# Substitutions in a nanobody against a Photobacterium antitoxin

The target was an MbcA/ParS/Xre antitoxin family protein from Photobacterium leiognathi.

Target sequence: MYMNIEYTQKNIRELGLDIFGDEVLFQKWLQTPIPALAGKTPNELCNTKDGRIQVWHVLSAIRYGDFS

Starting nanobody, numbered sequentially along the chain: QVQLQQSGGGLVQAGGSLRLSCAASGRTFRIVTVGWFRQAPGKEREFVGGILWASGGTTYADSVRGRFTISRDDAKATVYLQMNSLKPEDTAVYYCATLSFDLRSPSGLLRVIWGQGTQVTVSS

Computed backbone of the complex, before any changes:
């Protein structure tokens, strides 16, 4: 049984640190315009639930070679 | 410039093994992840597996899980794809690619760099 994911800023941070390995790289990524986010930065999207869902999916996709 | 140098490929009989290497060289950068991909003639490129550089965590496509293993040598900035129990359907050109931050860029831009590809042919 899978737990439901809450798309909170805390949960995004935990996933980002797992992927990037350190705070400095994660913070740089948060400030980077991302093509999969229509050129927006993850930081500017994280203020809304819908934006956090988009950010979560981009982070999750990195594990599967989707580097967009 | 960052370059990825691939090696290892070739012809092998079904059931055999090969190890591919992907060595990163060039200007200063911070690797986030390395992915392995393959493309058979007439097909779209597909993901084979990847490794998160910091943690060593690996992910594999279903078609290769249990047969392929990704590892890294941090000191050599090199990633390996160990391919066991090879099947004819594994025949493809294999590519490595990195997602990394360019440390010379003030913004720390993310870059994707692809290796040149290496042919793997598995005969039945």
């Amino acid at each position: 049984m899978y737990m439901n994911i809450e798309y909170t800023q805390k949960n995004i941070r935990e996933l980002g640190l797992d992927i990037f390995g350190d705070e400095v790289l994660f913070q740089k990524w948060l400030q980077t315009p991302i093509p999969a986010l229509a050129g927006k930065t993850p930081n500017e999207l994280c203020n809304t639930k819908d934006g956090r869902i988009q950010v979560w999916h981009v982070l999750s996709a990195i594990r599967y070679g989707d580097f967009s | 410039q960052v370059q990825l140098q691939q090696s290892g490929g070739g012809l092998v009989q079904a059931g055999g093994s090969l190890r591919l290497s992907c060595a990163a060289s060039g200007r200063t950068f911070r690797i986030v992840t390395v992915g392995w991909f393959r493309q058979a003639p007439g097909k779209e490129r597909e993901f084979v597996g990847g490794i998160l550089w910091a943690s060593g965590g690996t992910t594999y496509a279903d078609s290769v899980r249990g047969r392929f293993t990704i590892s890294r040598d941090d000191a050599k900035a090199t990633v390996y794809l160990q391919m066991n129990s090879l099947k004819p359907e594994d025949t493809a050109v294999y590519y490595c690619a990195t997602l990394s931050f360019d440390l010379r860029s003030p913004s720390g831009l993310l870059r994707v760099i692809w290796g040149q590809g290496t042919q793997v042919t598995v005969s039945s």

All structures and outcomes came from comparing computed models of the complex, and none was measured.

## L to I at position 52 and T to Q at position 98

All told, the candidate with L to I at position 52 and T to Q at position 98 was predicted to bind more weakly than the starting baseline. The binder's L52, in CDR2, had rested against target I19, while T98, in CDR3, only grazed target F67. The candidate could not be placed reliably, and neither substitution could be blamed alone.

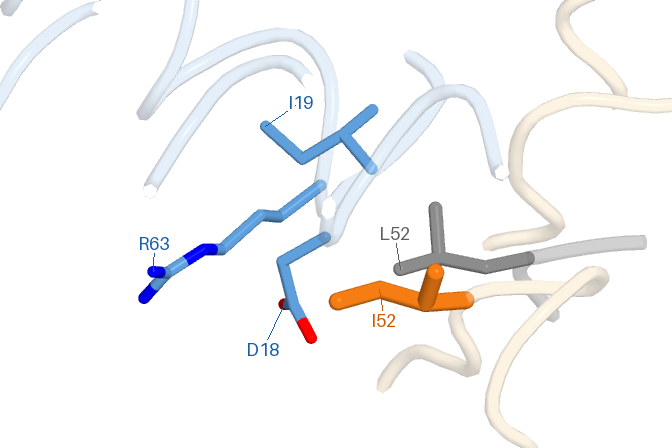
L to I at binder position 52, with the old side chain gray, the new one orange and target D18, I19 and R63 blue. Dashes in these pictures mark polar contacts in a single prediction; the text follows the consensus of the predictions, so the two can differ.

## L to R at position 52 and L to T at position 110

In models of the complex, L to R at position 52 with L to T at position 110 bound far less favorably than the baseline. The two leucines had covered target I19 and W29, respectively. No dependable pose emerged, perhaps because charged and polar replacements suited these hydrophobic partners poorly.

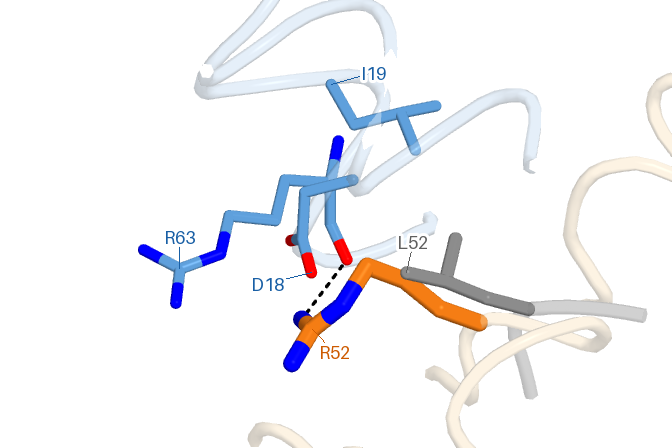
L to R at position 52, near target D18, I19 and R63.

## L to V at position 99 and F to L at position 101

The candidate with L to V at position 99 and F to L at position 101 showed much poorer predicted binding. In CDR3, L99 had met target I62 and F67, and F101 had nestled among target F20, L25, K28 and W29. Both replacements were smaller and may have left gaps, although the pose was too uncertain to tell.

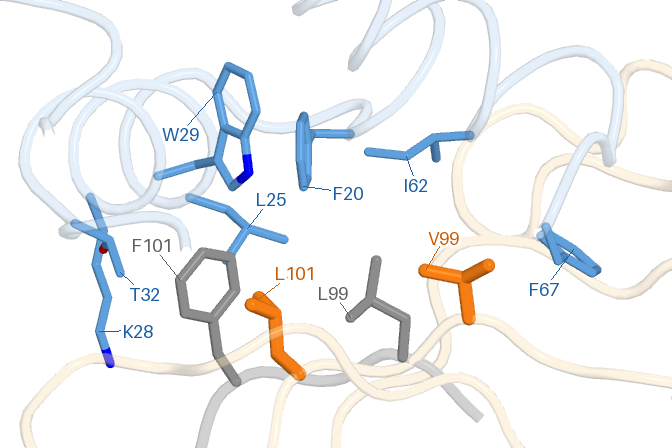
The substitutions at positions 99 and 101, with target F20, L25, K28, W29, I62 and F67.

## V to M at position 32

Introducing V to M at position 32 sharply lowered the predicted affinity. This CDR1 valine had sat against target I19 and F20. The candidate had no reliable placement, suggesting that the site suited a compact side chain better than a long, flexible one.

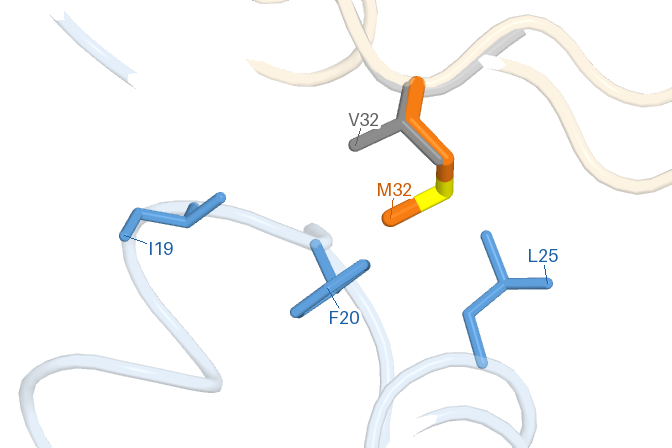
V to M at position 32, laid onto the earlier pose beside target I19, F20 and L25.

## R to S at position 30

Versus the baseline, R to S at position 30 gave the weaker predicted binder. Serine kept this CDR1 position in contact with target L25 but lost arginine's salt bridge to target D22. That charge pair probably contributed in this setting.

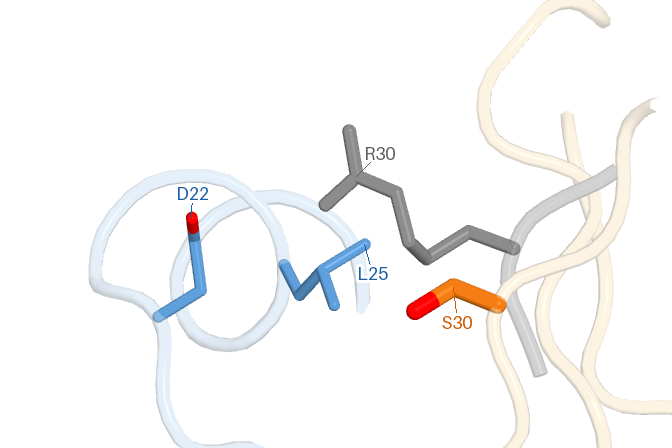
R to S at position 30, near target D22 and L25.

## T to Q at position 59

Overall, T to Q at position 59 was predicted to weaken binding. Both side chains at this CDR2 position lay against target Y64, so the contacts did not explain the decline.

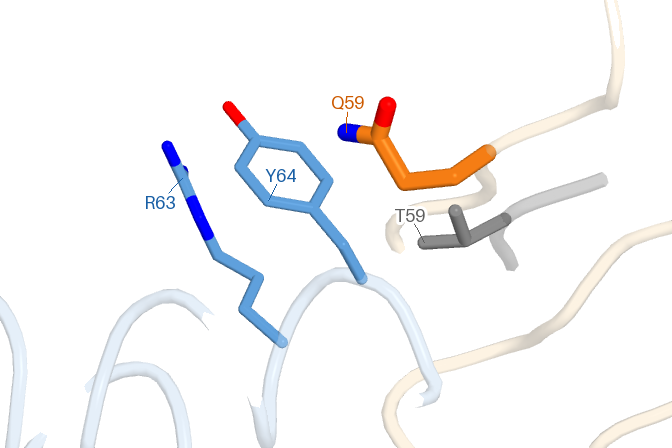
T to Q at position 59, beside target R63 and Y64.

## V to P at position 112

In the modelled complex, V to P at position 112 bound more favorably and became the baseline. Proline only brushed target F67, which valine had leaned against, and binder F101 lost touch with target W29. Elsewhere, binder L52 reached target R63, S55 hydrogen-bonded to target D18, and A97 met target F67. Proline restricts the backbone, so the benefit may have come from reshaping CDR3 and reseating the binder.

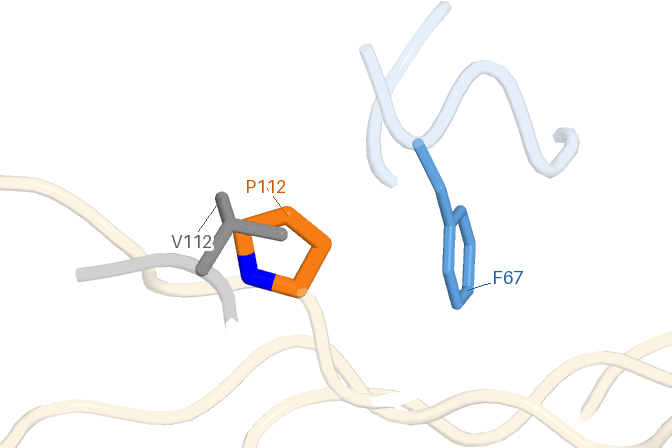
V to P at position 112, beside target F67.

## F to L at position 101 and G to S at position 108

The candidate with F to L at position 101 and G to S at position 108 showed far poorer predicted binding. F101 had covered target F20 and L25, and the backbone of G108, also in CDR3, had hydrogen-bonded to target T32. No trustworthy pose remained. Leucine at 101 had again accompanied a steep loss, but again with another substitution.

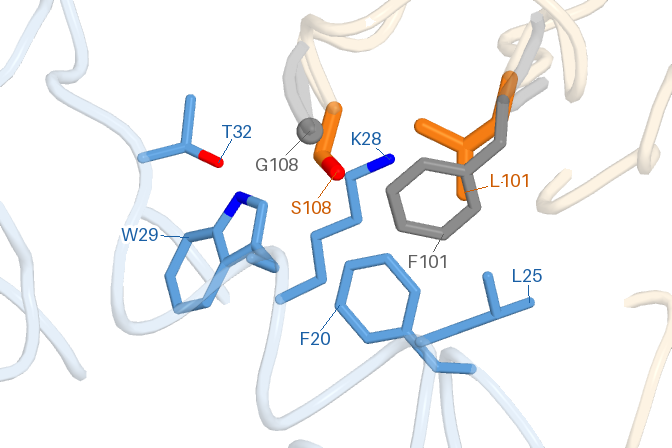
The substitutions at positions 101 and 108, with target F20, L25, K28, W29 and T32.

## L to M at position 52 and L to P at position 109

Introducing L to M at position 52 and L to P at position 109 greatly reduced the predicted affinity. L52 had touched target D18, I19 and R63, while L109, in CDR3, lay against target T32 and I34. The candidate's placement was uncertain. Methionine may have fitted poorly, or proline may have distorted the loop.

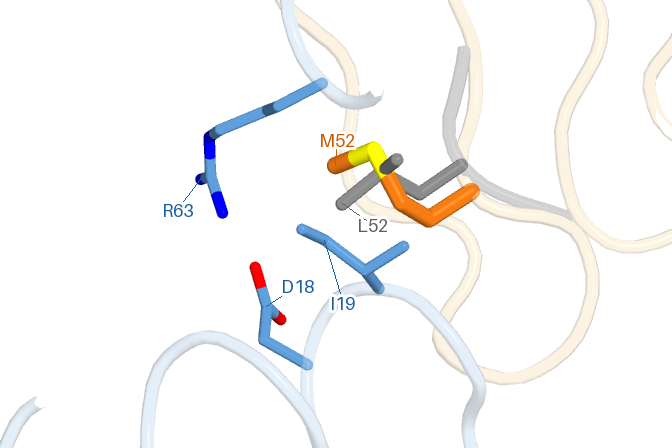
L to M at position 52, near target D18, I19 and R63.

## R to M at position 30

Against the baseline, R to M at position 30 gave the weaker predicted binder. Like serine, methionine retained target L25 but could not form the salt bridge to target D22. Binder L52 also slipped from target D18. A long side chain apparently did not make up for the missing charge.

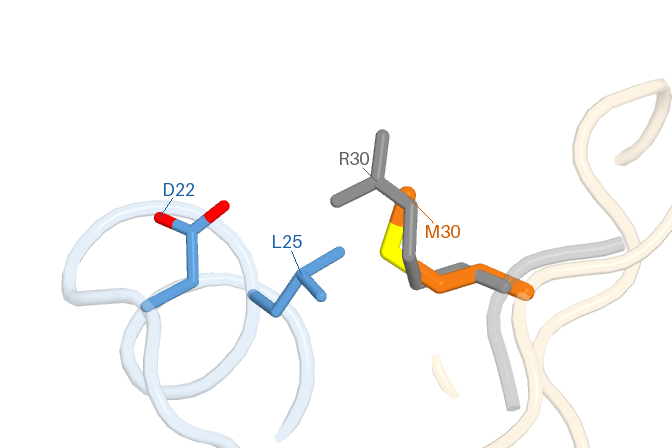
R to M at position 30, near target D22 and L25.

## G to D at position 108

All told, G to D at position 108 was predicted to weaken binding greatly. The backbone hydrogen bond to target T32 disappeared, and aspartate found no steady partner. Binder T33 gained contact with target I62, but S55 lost its hydrogen bond to target D18, S105 its backbone bond to target K28, and L109 its contact with target I34. The loop may have needed glycine's small size or backbone freedom.

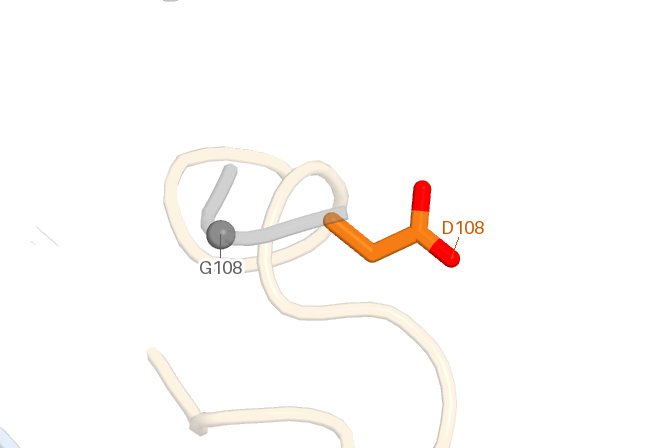
G to D at position 108, with the old binder laid onto the new pose and no target residue close enough to draw.

## A to L at position 97

In the models, A to L at position 97 bound far less favorably than the baseline. Alanine, at the base of CDR3, had fitted against target F67. Leucine yielded no credible pose, plausibly because its bulk crowded the space for that ring.

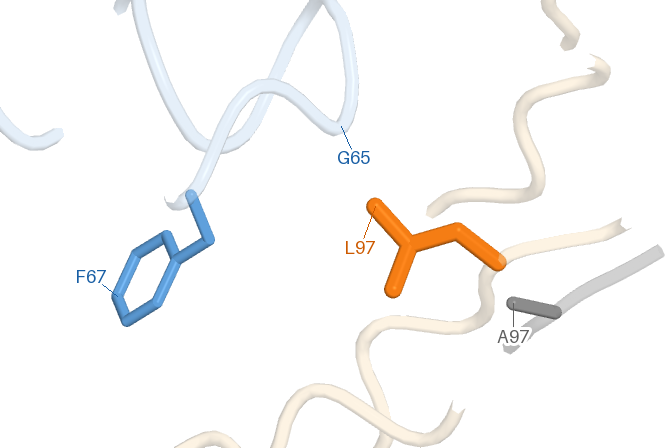
A to L at position 97, beside target G65 and F67.

## F to M at position 101

The candidate with F to M at position 101 showed better predicted binding and became the baseline. Methionine kept the contacts with target F20 and L25 and added target K28. An aromatic ring was therefore unnecessary here, and a flexible, unbranched chain may have followed this helical surface more closely.

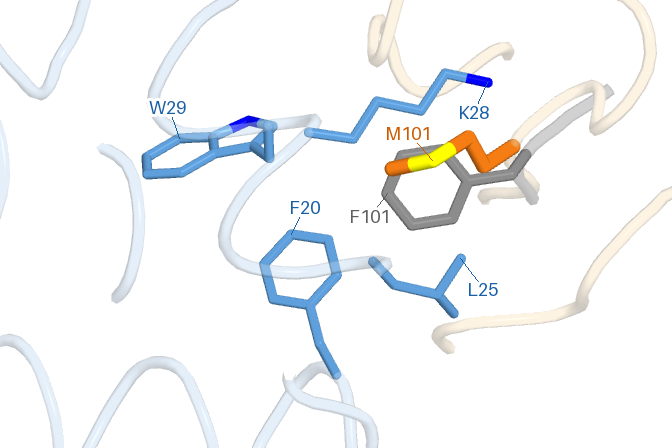
F to M at position 101, among target F20, L25, K28 and W29.

## S to T at position 105

Introducing S to T at position 105 left the predicted affinity about the same, and serine was retained. Both residues hydrogen-bonded to target K28 through the CDR3 backbone, which probably explained why an extra methyl group mattered little.

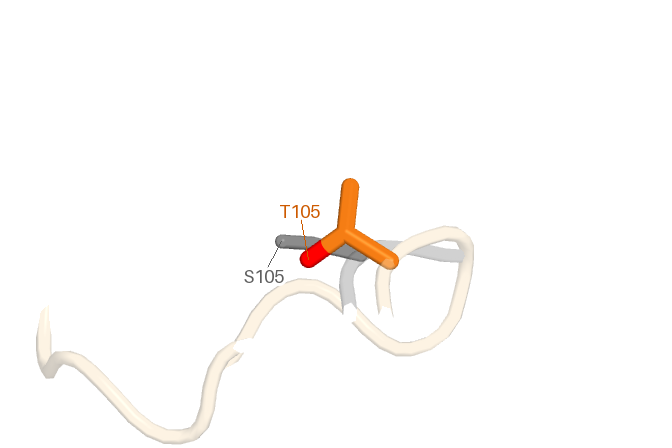
S to T at position 105, with no target residue close enough to draw.

## G to Y at position 108 and L to W at position 109

Versus the baseline, G to Y at position 108 with L to W at position 109 gave a much weaker predicted binder. Tyrosine leaned on target K28 but gave up the backbone bond to target T32. Tryptophan kept target T32 and exchanged I34 for P35. Binder A54 also left target G21, and S105 lost its bond to target K28. Together, the large rings seemed to disturb more than they added.

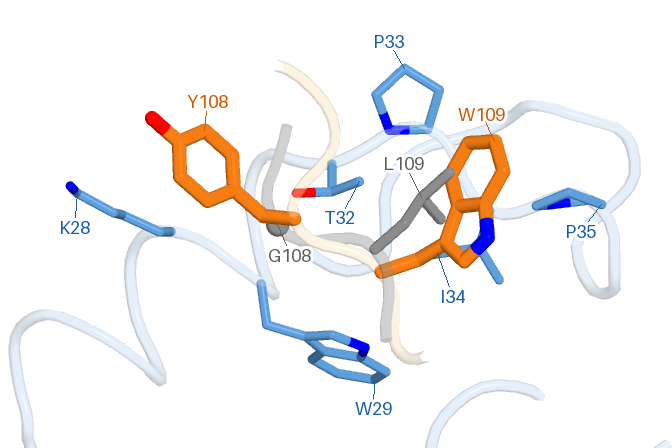
The substitutions at positions 108 and 109, with target K28, T32, I34 and P35.

## R to G at position 30 and T to K at position 33

Overall, the candidate with R to G at position 30 and T to K at position 33 was predicted to bind more strongly, and it became the baseline. Glycine lost the salt bridge to target D22 and scarcely reached target L25. In the same loop, T33 had only skimmed target I62 and F67, whereas lysine lay against F67 and hydrogen-bonded to the backbone of target I62, R63 and G65. Framework residues F37 and F47 also gained target D66, and binder T59 hydrogen-bonded to target R63.

Lysine's positive charge would suit the carbonyls exposed where this target helix ended, and may have outweighed the lost salt bridge. Neither substitution was tested alone, however.

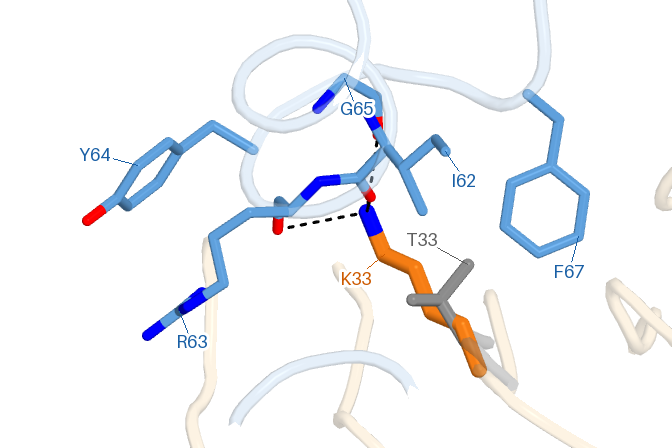
T to K at position 33, with target I62, R63, Y64, G65 and F67.

## L to K at position 52

In the modelled complex, L to K at position 52 bound far less favorably than the baseline. Leucine had lain against target D18, I19 and R63, and lysine left the pose unresolved. Every candidate altering L52 had fared poorly, though only this one isolated the position. Leucine's particular shape and nonpolar surface probably both mattered.

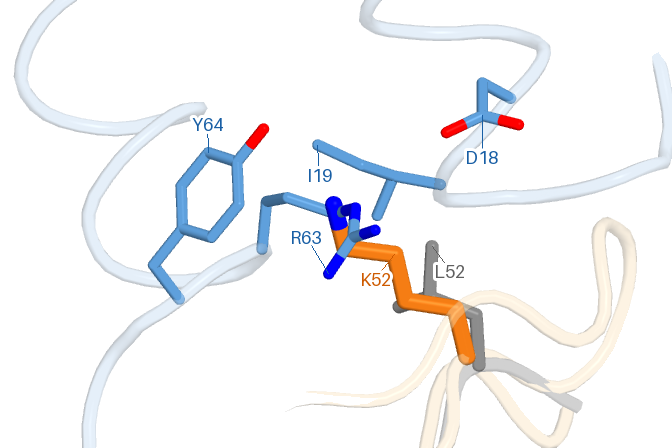
L to K at position 52, laid onto the earlier pose near target D18, I19, R63 and Y64.

## F to Q at position 29

The candidate with F to Q at position 29 showed essentially unchanged predicted binding and was not kept. Both CDR1 residues made only glancing contact with target L25, consistent with a peripheral position. Binder D102 gained a backbone hydrogen bond to target K28 without evident benefit.

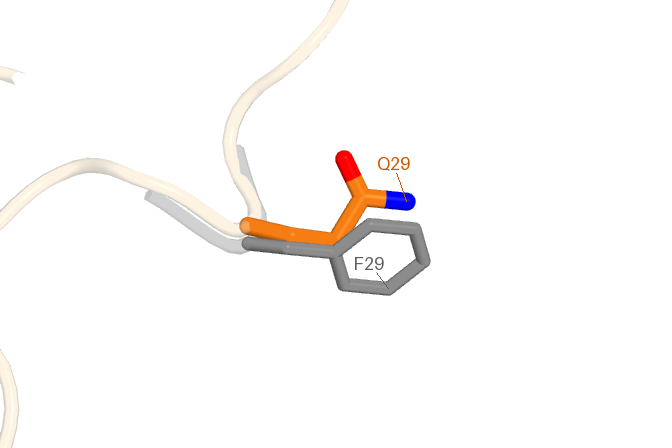
F to Q at position 29, with no target residue close enough to draw.

## The final design and what the predictions favored

The best design combined R to G at position 30, T to K at position 33, F to M at position 101 and V to P at position 112. It was predicted to bind far better than the starting nanobody, with a confidently modelled interface.

Final sequence: QVQLQQSGGGLVQAGGSLRLSCAASGRTFGIVKVGWFRQAPGKEREFVGGILWASGGTTYADSVRGRFTISRDDAKATVYLQMNSLKPEDTAVYYCATLSMDLRSPSGLLRPIWGQGTQVTVSS

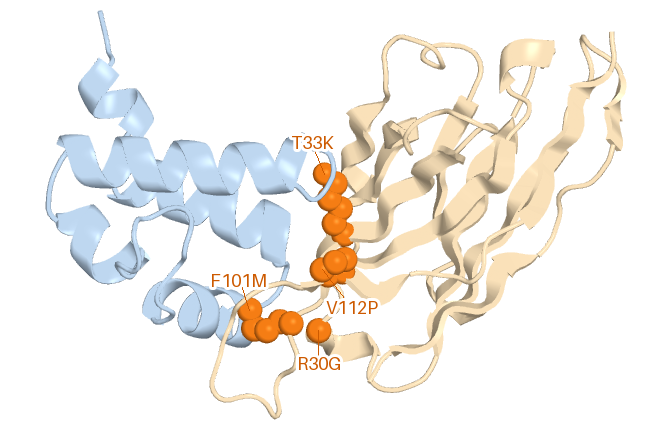
The whole final complex, with the target pale blue, the binder pale orange and side chains that differ from the start as orange spheres.

The predictions favored closely fitted nonpolar side chains: compact V32 against target I19 and F20, L52 against target I19 and R63, and flexible M101 among target F20, L25, K28 and W29. Binder L109 covered target T32, I34 and P35, while L110 met target F20 and I62. Around target F67, the models favored a small A97 alongside F37 and L99, with proline at 112 probably shaping the loop.

Polar contacts completed the interface. Binder K33, favored together with G30, addressed the backbone of target I62, R63 and G65. Binder S55 and T59 hydrogen-bonded to target D18 and R63, respectively, and the CDR3 backbone bonded to target K28 and, through G108, to T32.

The predictions argued against longer side chains at binder positions 32, 59 and 97, a positive charge at 52, replacing G108, and giving up R30 without a compensating change. Positions 29 and 105 tolerated the substitutions tried but offered no predicted gain.